Scientist: The target is ATP synthase subunit delta from Lacticaseibacillus, with this sequence: MAVTDRDAAPRYGKALFEAAQDQQALSAVSEQLAQVNAVIKATPELMPALASNNLTEADKTDLMGLLTKDSGELVKNLVQILMANGRILGLPAVIEDFSDRFDEATSHVEATVTTAVPLTEGQTQAMNQALAKQLNAKTVGITCVVDPAVIGGVKVQSNDLVIDGTVKTRLAKLRQQLLTN

The starting minibinder is: GLPDLEKFSDEELAALAAEKAAEIRKYVREFMRREPEGEEDGLEFIKRKLAYNFRMIKGIDEVQARNAAAR

Computed backbone of the complex, before any changes:
């Protein structure tokens, strides 16, 4: 294993994190990397095999296809770039770097909640608890904005995290609860 | 266990490496074909075969590196 692969890991981890953030895919990428990492840890011989001169590039591509078969494009592209640059042995370190950035980004989240009418104190507290759970955050700072033009009654925006489809579903359920009460 | 790879000639190591690479290709393709079907026992067998073949490749790489350094 080359020391330079580990030294380069922060650059790849940062690039992946920023791309995932821009694409509103931080949670999805985090889950995909956890699955990849579980395979790597369960099969300690896999990473050395990817460095072998006794495997062709086609063999290594097939192995990486197996490893990332359930991953999205960002994770697949990361692996392809690491292979092309001769840095595949650094993949575990890149996963660790991304995980550290993800954990830091989710420790406290600022969210703007826009509603057609002011939320009550009880509704605001319920929103805070629901958002912390949905965003995998320890704490959530909520800024409430009233905009009568809001279709559907509630809009939630986060500056540091992007709401994915599962977050939208959970927020839709909360929105329905607020509208019926 | 791995066989004693240090007793193999350069030609024998190359042949063994080629054999294990072919087995890796076979089992990777079989895993990709079977995994969507959820056959857990069959997939575990394939994983064990892959792990052994990876260990063989690593062992061969190490012996080849030592032989090259001794020259």
């Amino acid at each position: 294993m080359a020391v330079t692969d580990r030294d380069a890991a922060p650059r790849y981890g940062k690039a992946l994190f920023e791309a995932a953030q821009d694409q509103q895919a931080l949670s999805a990428v985090s889950e995909q990397l956890a699955q990849v990492n579980a395979v790597i840890k369960a099969t300690p011989e896999l990473m050395p095999a990817l460095a072998s001169n006794n495997l062709t590039e086609a063999d290594k591509t097939d192995l990486m296809g197996l490893l990332t078969k359930d991953s999205g494009e960002l994770v697949k592209n990361l692996v392809q770039i690491l292979m092309a640059n001769g840095r595949i042995l650094g993949l575990p370190a890149v996963i660790e770097d991304f995980s550290d950035r993800f954990d830091e980004a989710t420790s406290h989240v600022e969210a703007t909640v826009t509603t057609a009418v002011p939320l009550t104190e009880g509704q605001t507290q319920a929103m805070n608890q629901a958002l912390a759970k949905q965003l995998n955050a320890k704490t959530v700072g909520i800024t409430c904005v009233v905009d009568p033009a809001v279709i559907g009654g509630v809009k939630v925006q986060s500056n540091d995290l992007v709401i994915d489809g599962t977050v939208k579903t959970r927020l839709a359920k909360l929105r329905q609860q607020l509208l019926t009460n | 266990g791995l066989p004693d790879l240090e007793k193999f000639s350069d030609e024998e190591l190359a042949a063994l490496a080629a054999e294990k690479a072919a087995e890796i290709r076979k089992y990777v393709r079989e895993f990709m074909r079977r995994e969507p079907e959820g056959e857990e026992d069959g997939l575990e067998f394939i994983k064990r075969k892959l792990a052994y073949n990876f260990r063989m490749i690593k062992g061969i790489d190490e012996v080849q590196a030592r032989n090259a350094a001794a020259r």

Colleague: Every structure and every effect on binding we discuss is a computed prediction, not a measurement.

Scientist: The first step changes binder arginine 29 to leucine and glutamate 35 to glutamine, both in helix 1. What happens?

Colleague: Arg29 has no steady target contact, while Glu35 forms a salt bridge with target Lys69, close to the like-charged Asp70. The pair ranks worse, so the starting design remains the incumbent. Leu29 only grazes target Leu66 and Lys69, and the new glutamine rests on target Ala38. Losing the salt bridge may be the cost, though neither mutation is isolated.

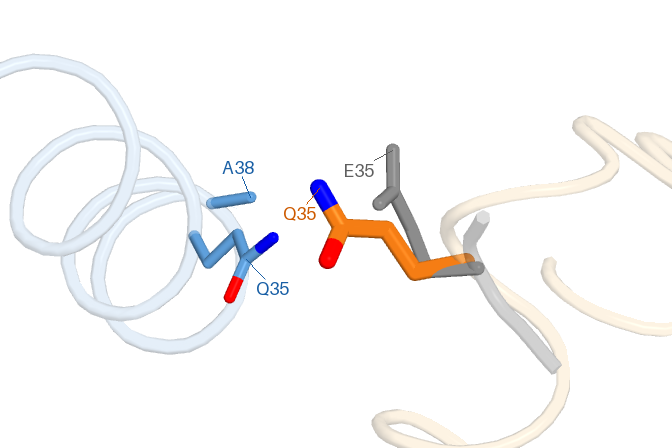
Binder glutamate 35 to glutamine, with the old binder overlaid on the new pose: old side chain gray, new orange, and target Gln35 and Ala38 blue. Only one of the repeated predictions is pictured each time, with dashes for its possible hydrogen bonds; the description keeps to bonds found in a majority of the models.

Scientist: What about alanine 21 to valine, in the same helix?

Colleague: Ala21 just brushes target Asn54, Leu55 and Asp59. The mutation ranks better and is carried forward. Val21 packs against Leu55 and Asp59, so its extra methyl groups probably fill space that alanine leaves open.

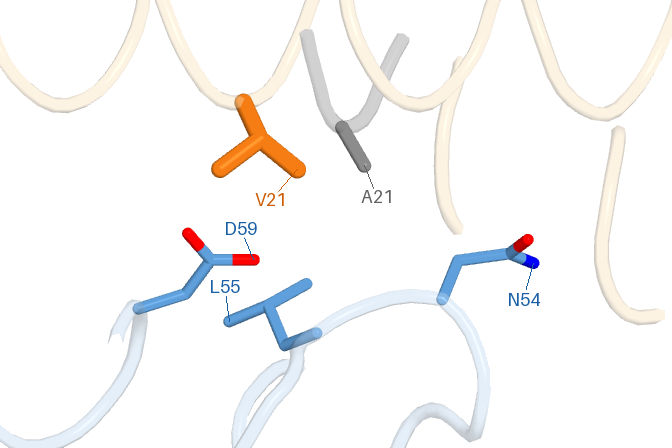
Binder alanine 21 to valine, beside target Asn54, Leu55 and Asp59.

Scientist: And aspartate 61 to glutamate, in binder helix 2?

Colleague: Asp61 hydrogen-bonds to Ser52 and Asn54 in a target loop. Glutamate ranks worse, so aspartate stays. Glu61 keeps the bond to Ser52 but loses Asn54, suggesting that length matters here even when charge is preserved.

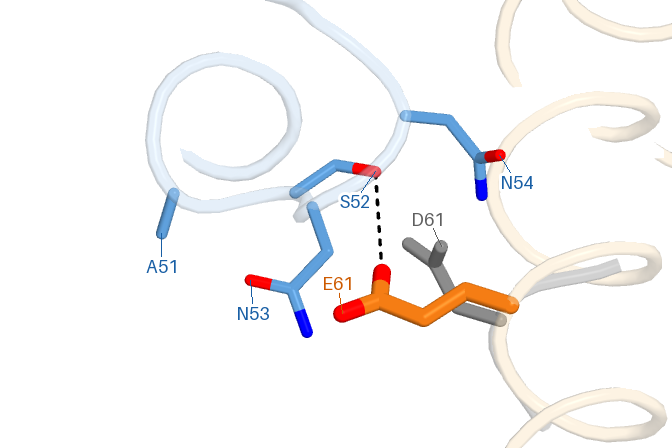
Binder aspartate 61 to glutamate, with target Ala51, Ser52, Asn53 and Asn54.

Scientist: Back in helix 1, how does methionine 32 to lysine fare?

Colleague: In the incumbent, Met32 lies against target Gln35, Val39 and Leu67. Lysine ranks better and is kept. The pose shifts, and Lys32 forms a salt bridge with target Asp62 while leaning on Leu66. Binder Glu35 also gains a bridge to target Lys69, although binder Val21, Ile24 and Val28 lose some packing. The new charge pairs plausibly outweigh that loss.

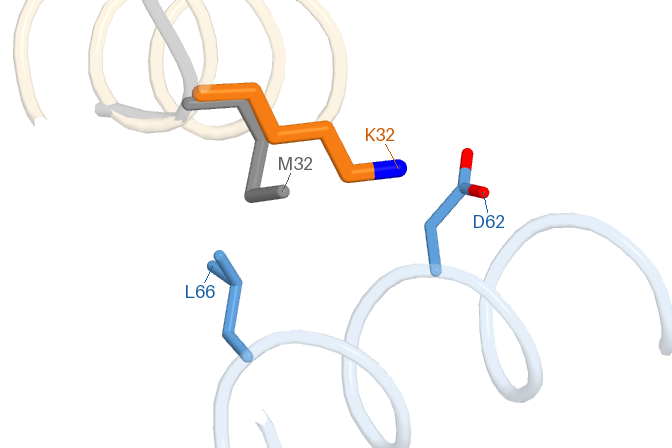
Binder methionine 32 to lysine, near target Asp62 and Leu66, with the old binder overlaid on the new pose.

Scientist: Suppose we change isoleucine 24 to phenylalanine and valine 28 to leucine.

Colleague: Both sit in helix 1, where Ile24 scarcely reaches target Leu63 and Val28 rests on target Leu66. This combination ranks far worse and is dropped. Phe24 meets target Leu55, Asp59 and Leu63, and Leu28 meets Asp62 and Leu66, but binder Lys32 and Ile57 lose packing. The added bulk may hold other parts of the binder away.

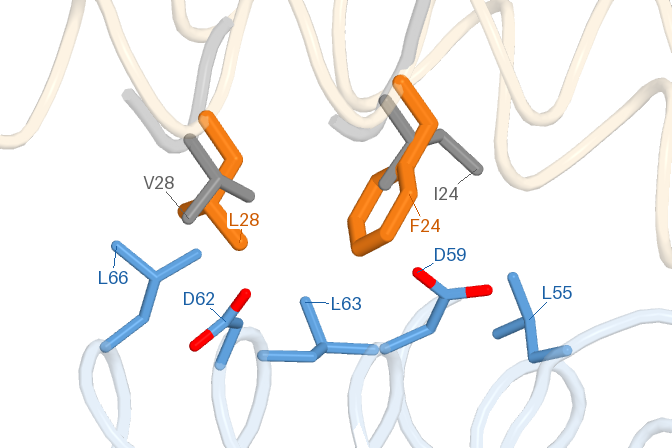
Binder valine 28 to leucine and isoleucine 24 to phenylalanine, with target Leu55, Asp59, Asp62, Leu63 and Leu66.

Scientist: What of isoleucine 24 to lysine with phenylalanine 31 to histidine?

Colleague: Ile24 has that light touch on target Leu63, and Phe31, further along the helix, sits against target Leu66. The variant ranks far worse, with no reliable pose to inspect. Polar side chains may be poor partners for these leucines, but either mutation could be responsible.

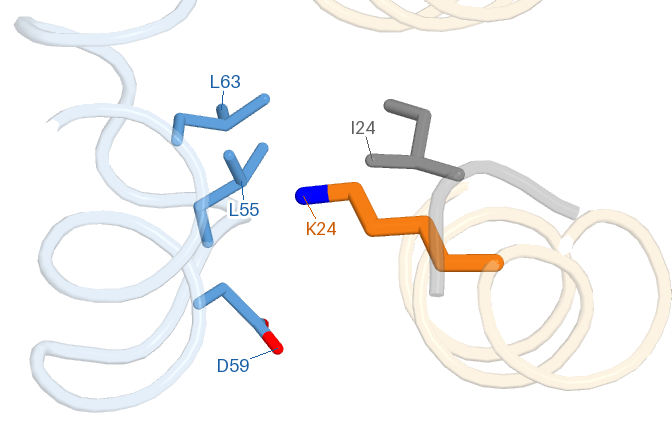
Binder isoleucine 24 to lysine, overlaid on the earlier pose beside target Leu55, Asp59 and Leu63.

Scientist: And isoleucine 24 to phenylalanine by itself?

Colleague: Again Ile24 starts out grazing target Leu63. Alone, the mutation ranks far worse, and the incumbent stands. The binder cannot be placed with confidence, so contacts offer no explanation. Perhaps the ring is hard to accommodate in this sequence.

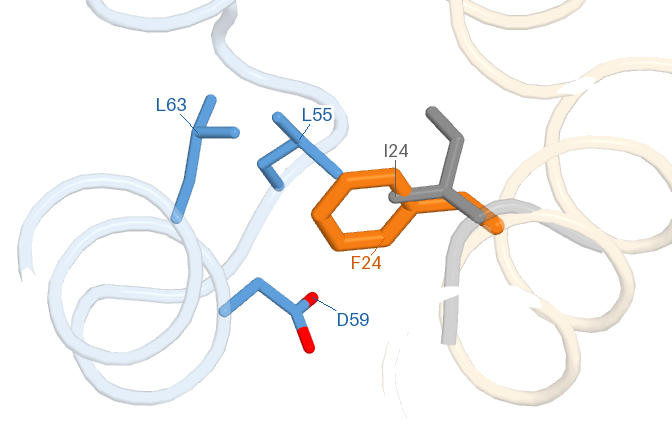
Binder isoleucine 24 to phenylalanine, with target Leu55, Asp59 and Leu63.

Scientist: What does lysine 32 to leucine do?

Colleague: Lys32 pairs with target Asp62 and touches Leu66. With leucine the design ranks worse, so lysine remains. Leu32 settles on target Val39 and some helix 1 packing returns, but the Asp62 bridge goes, as does the bridge from binder Glu35 to target Lys69. That supports the idea that charge pairing helps this pose.

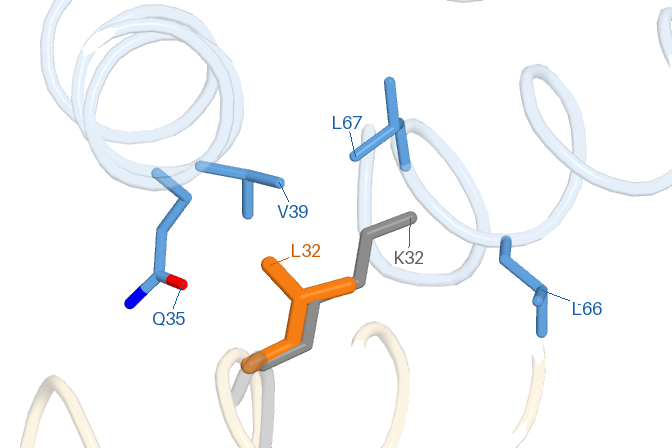
Binder lysine 32 to leucine, near target Gln35, Val39, Leu66 and Leu67, with the old binder overlaid on the new pose.

Scientist: How about glutamine 64 to histidine, in helix 2?

Colleague: Gln64 hydrogen-bonds to target Asn54. Histidine ranks worse and is set aside. It finds no lasting partner, and binder Asp61 loses its packing against target Ser52. The rigid ring probably cannot reproduce the reach of glutamine's flexible amide.

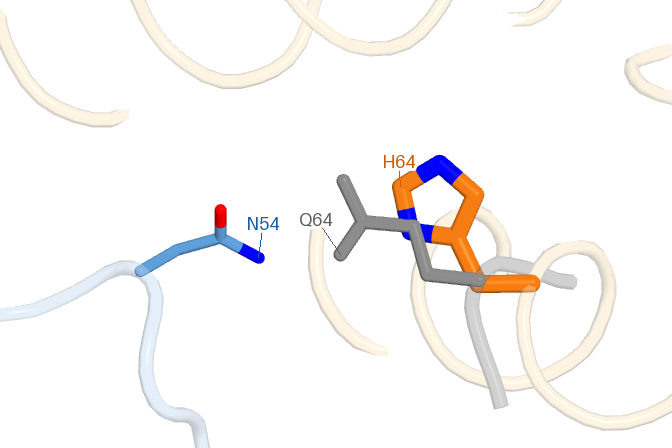
Binder glutamine 64 to histidine, beside target Asn54.

Scientist: The next step combines alanine 18 to lysine with isoleucine 24 to phenylalanine. How does it compare?

Colleague: Ala18, in helix 1, has no steady target contact, and Ile24 still only skims target Leu63. Together the mutations rank far better, giving a new incumbent. The pose shifts, and Phe24 nestles among target Glu45, Leu46, Ala49 and Leu63, a largely nonpolar patch that should suit an aromatic ring. Binder Val21 and Arg25 gain packing, while Lys32 loses its bridge to target Asp62.

Since Phe24 alone ranks far worse, Lys18 makes the difference in its presence. Yet Lys18 has no steady target contact either, so the contacts do not explain its role, and it is never tried alone.

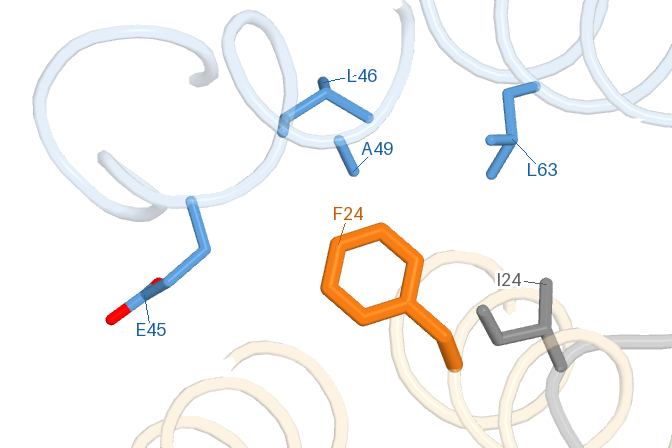
Binder isoleucine 24 to phenylalanine, with target Glu45, Leu46, Ala49 and Leu63.

Scientist: From there, what happens with valine 21 to arginine?

Colleague: Val21 now fits against target Asn54, Leu55 and Asp59. Arginine ranks far worse, and valine stays. No dependable pose emerges. Despite the nearby aspartate, a long charged side chain may simply not fit.

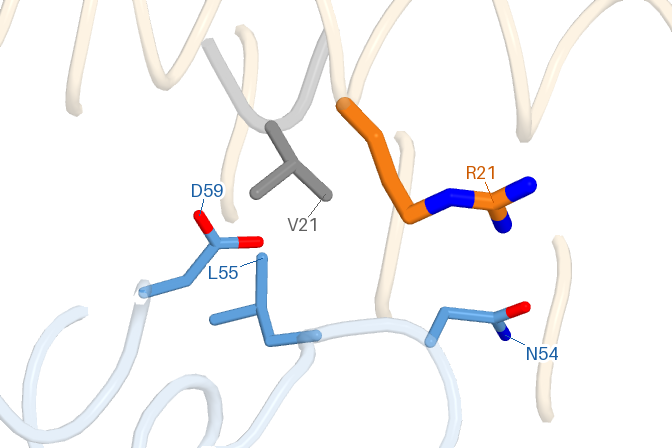
Binder valine 21 to arginine, beside target Asn54, Leu55 and Asp59.

Scientist: And phenylalanine 31 to tyrosine?

Colleague: In this incumbent, Phe31 covers target Val39, Ala42 and Thr43. The mutation ranks far worse and is discarded, its placement uncertain. Tyrosine adds only a hydroxyl, which might be crowded or buried without a hydrogen-bond partner.

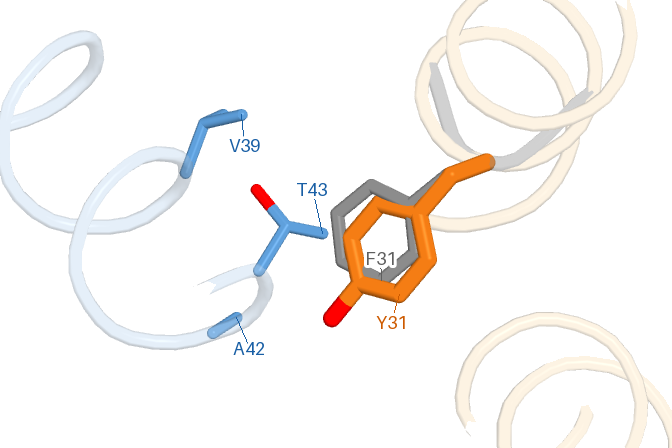
Binder phenylalanine 31 to tyrosine, overlaid on the earlier pose beside target Val39, Ala42 and Thr43.

Scientist: What if valine 28 to isoleucine comes with glutamine 64 to glutamate?

Colleague: Val28 contacts target Leu63 and Leu66, and Gln64 bonds to target Asn54. The result ranks far worse than the incumbent and yields no trustworthy pose. Isoleucine could crowd the leucines, and glutamate gives up the amide's hydrogen-bond donor, but these effects cannot be separated.

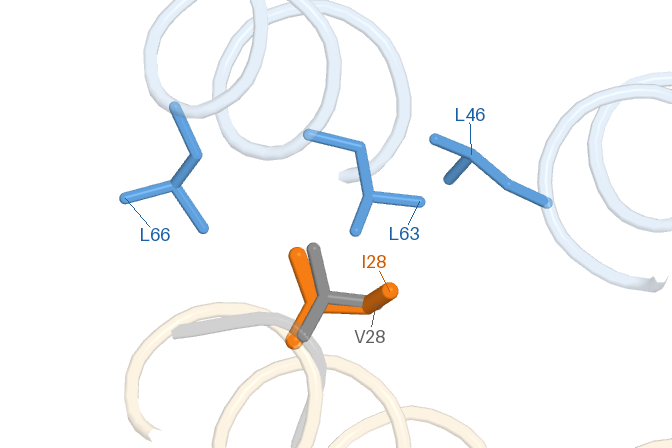
Binder valine 28 to isoleucine, overlaid on the earlier pose beside target Leu46, Leu63 and Leu66.

Scientist: How do arginine 29 to methionine and lysine 47 to histidine fare together?

Colleague: Arg29 now forms a salt bridge with target Asp62 and lies along Leu66, while Lys47, in helix 2, touches target Ala42. They rank far worse, and neither is kept. Met29 has no steady contact, whereas His47 retains Ala42 and adds a hydrogen bond to target Thr43. The pose shifts, drawing binder Phe24 off target Glu45 and Leu46. The lost bridge and displaced ring probably cost more than the new bond returns.

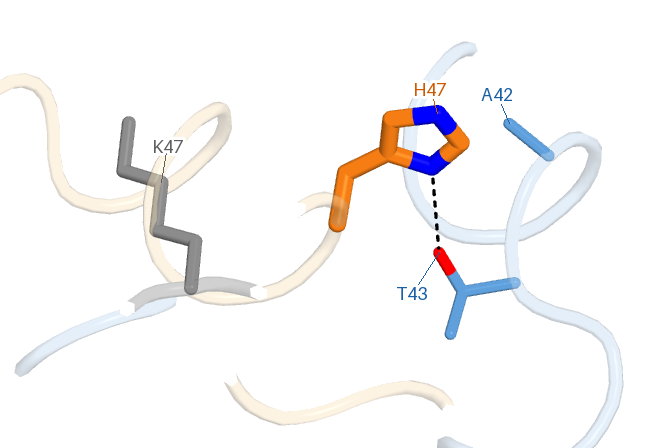
Binder lysine 47 to histidine, near target Ala42 and Thr43, with the old binder overlaid on the new pose.

Scientist: What about phenylalanine 54 to valine, in binder helix 2?

Colleague: Phe54 spreads over target Glu45, Pro48 and Ala49. Valine ranks far worse, so the ring stays. Val54 reaches only Glu45, the pose moves, and binder Phe24 again leaves target Glu45 and Leu46. The large side chain seems both to cover surface and to support the pose that seats Phe24.

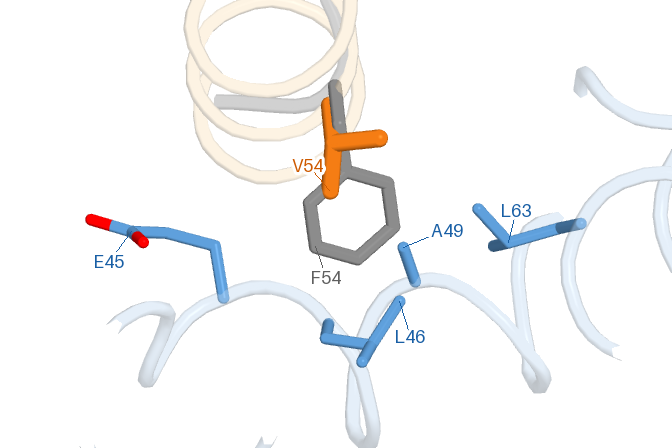
Binder phenylalanine 54 to valine, near target Glu45, Leu46, Ala49 and Leu63, with the old binder overlaid on the new pose.

Scientist: And arginine 25 to valine with alanine 51 to histidine?

Colleague: Arg25, in helix 1, forms salt bridges with target Asp59 and Asp62 and touches Leu63. Ala51, in helix 2, hardly meets target Glu45. The ranking is about level, and the incumbent is retained. Val25 keeps only Leu63, binder Arg29 loses its bridge to Asp62, and His51 hydrogen-bonds to Glu45. Either that bond offsets the losses, or these bridges contribute less than they appear to.

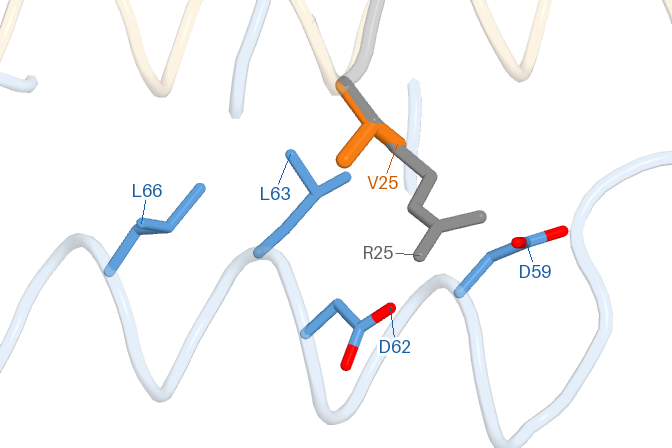
Binder arginine 25 to valine, with target Asp59, Asp62, Leu63 and Leu66.

Scientist: Suppose valine 21 to arginine is paired with glutamine 64 to asparagine.

Colleague: Val21 sits against target Asn54, Leu55 and Asp59, and Gln64 bonds to that same Asn54. This step ranks far worse and is dropped, with no convincing pose. Arg21 already ranks far worse alone and may account for it, so we learn little about the shorter amide.

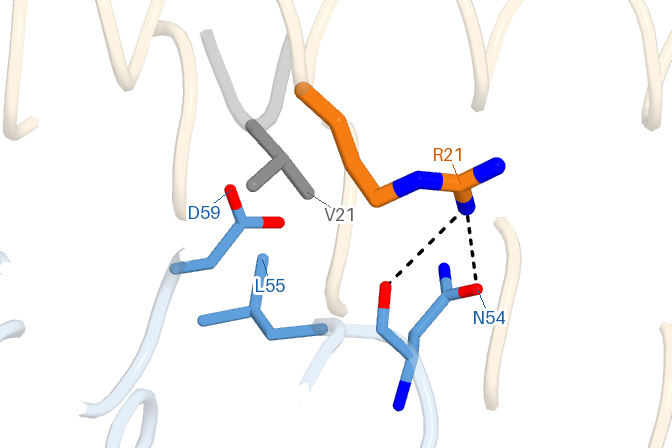
Binder valine 21 to arginine, with target Asn54, Leu55 and Asp59.

Scientist: What does alanine 17 to glycine do?

Colleague: Ala17, in helix 1, rests against target Asn54. Glycine ranks far worse, and the binder's position becomes uncertain. Removing the methyl group probably sacrifices that contact, and glycine's flexibility may also weaken the helix.

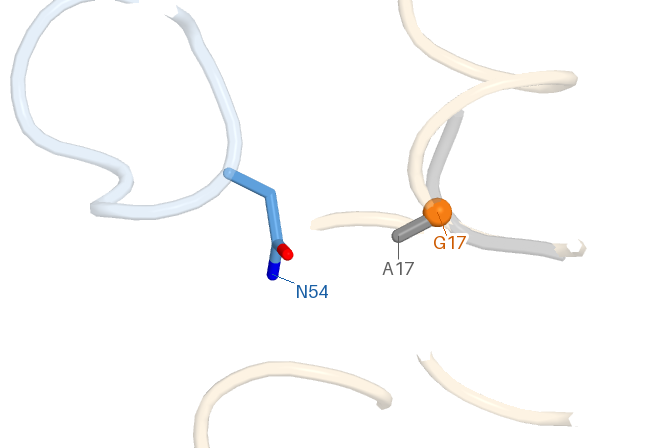
Binder alanine 17 to glycine, overlaid on the earlier pose beside target Asn54.

Scientist: Which design comes out best overall?

Colleague: The one carrying alanine 18 to lysine, alanine 21 to valine, isoleucine 24 to phenylalanine and methionine 32 to lysine. It ranks far better than the start, and its predicted interface is confident.

Its sequence is: GLPDLEKFSDEELAALAKEKVAEFRKYVREFKRREPEGEEDGLEFIKRKLAYNFRMIKGIDEVQARNAAAR

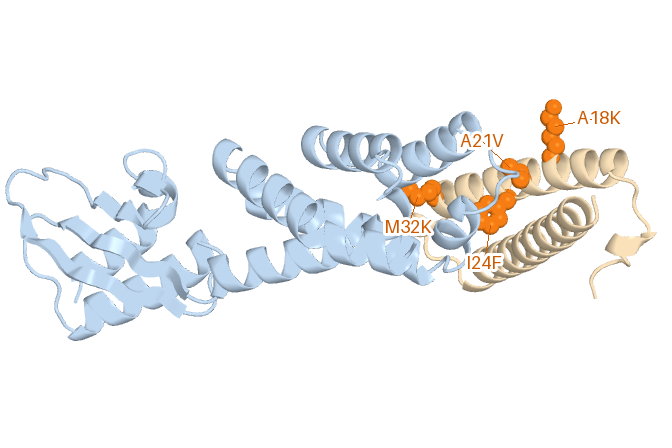
The whole final complex, with the target pale blue, the binder pale orange and side chains that differ from the start as orange spheres.

Scientist: So what does this target want from a binder?

Colleague: The predictions favor a nonpolar core against the target's helices. Binder Phe24 sits among target Leu46, Ala49 and Leu63, though it is favored only alongside Lys18. Binder Phe54 covers target Pro48 and Ala49, Phe31 covers target Val39 and Ala42, and Val28 meets target Leu63 and Leu66.

At the target loop around Ser52 and Asn54, they favor compact packing from binder Ala17 and Val21, with hydrogen bonds from Asp61 and Gln64. Binder Arg25 and Arg29 complement the acidic patch of target Asp59 and Asp62, although Arg25 appears replaceable when His51 comes too. Binder Lys32 ends up against target Val39 and Leu66.

The predictions argue against glycine at binder position 17, arginine at 21, tyrosine at 31, valine at 54, a longer acid at 61 and histidine at 64. Larger residues at 28 and nonpolar ones at 29 also look unfavorable, but that evidence comes only from paired mutations.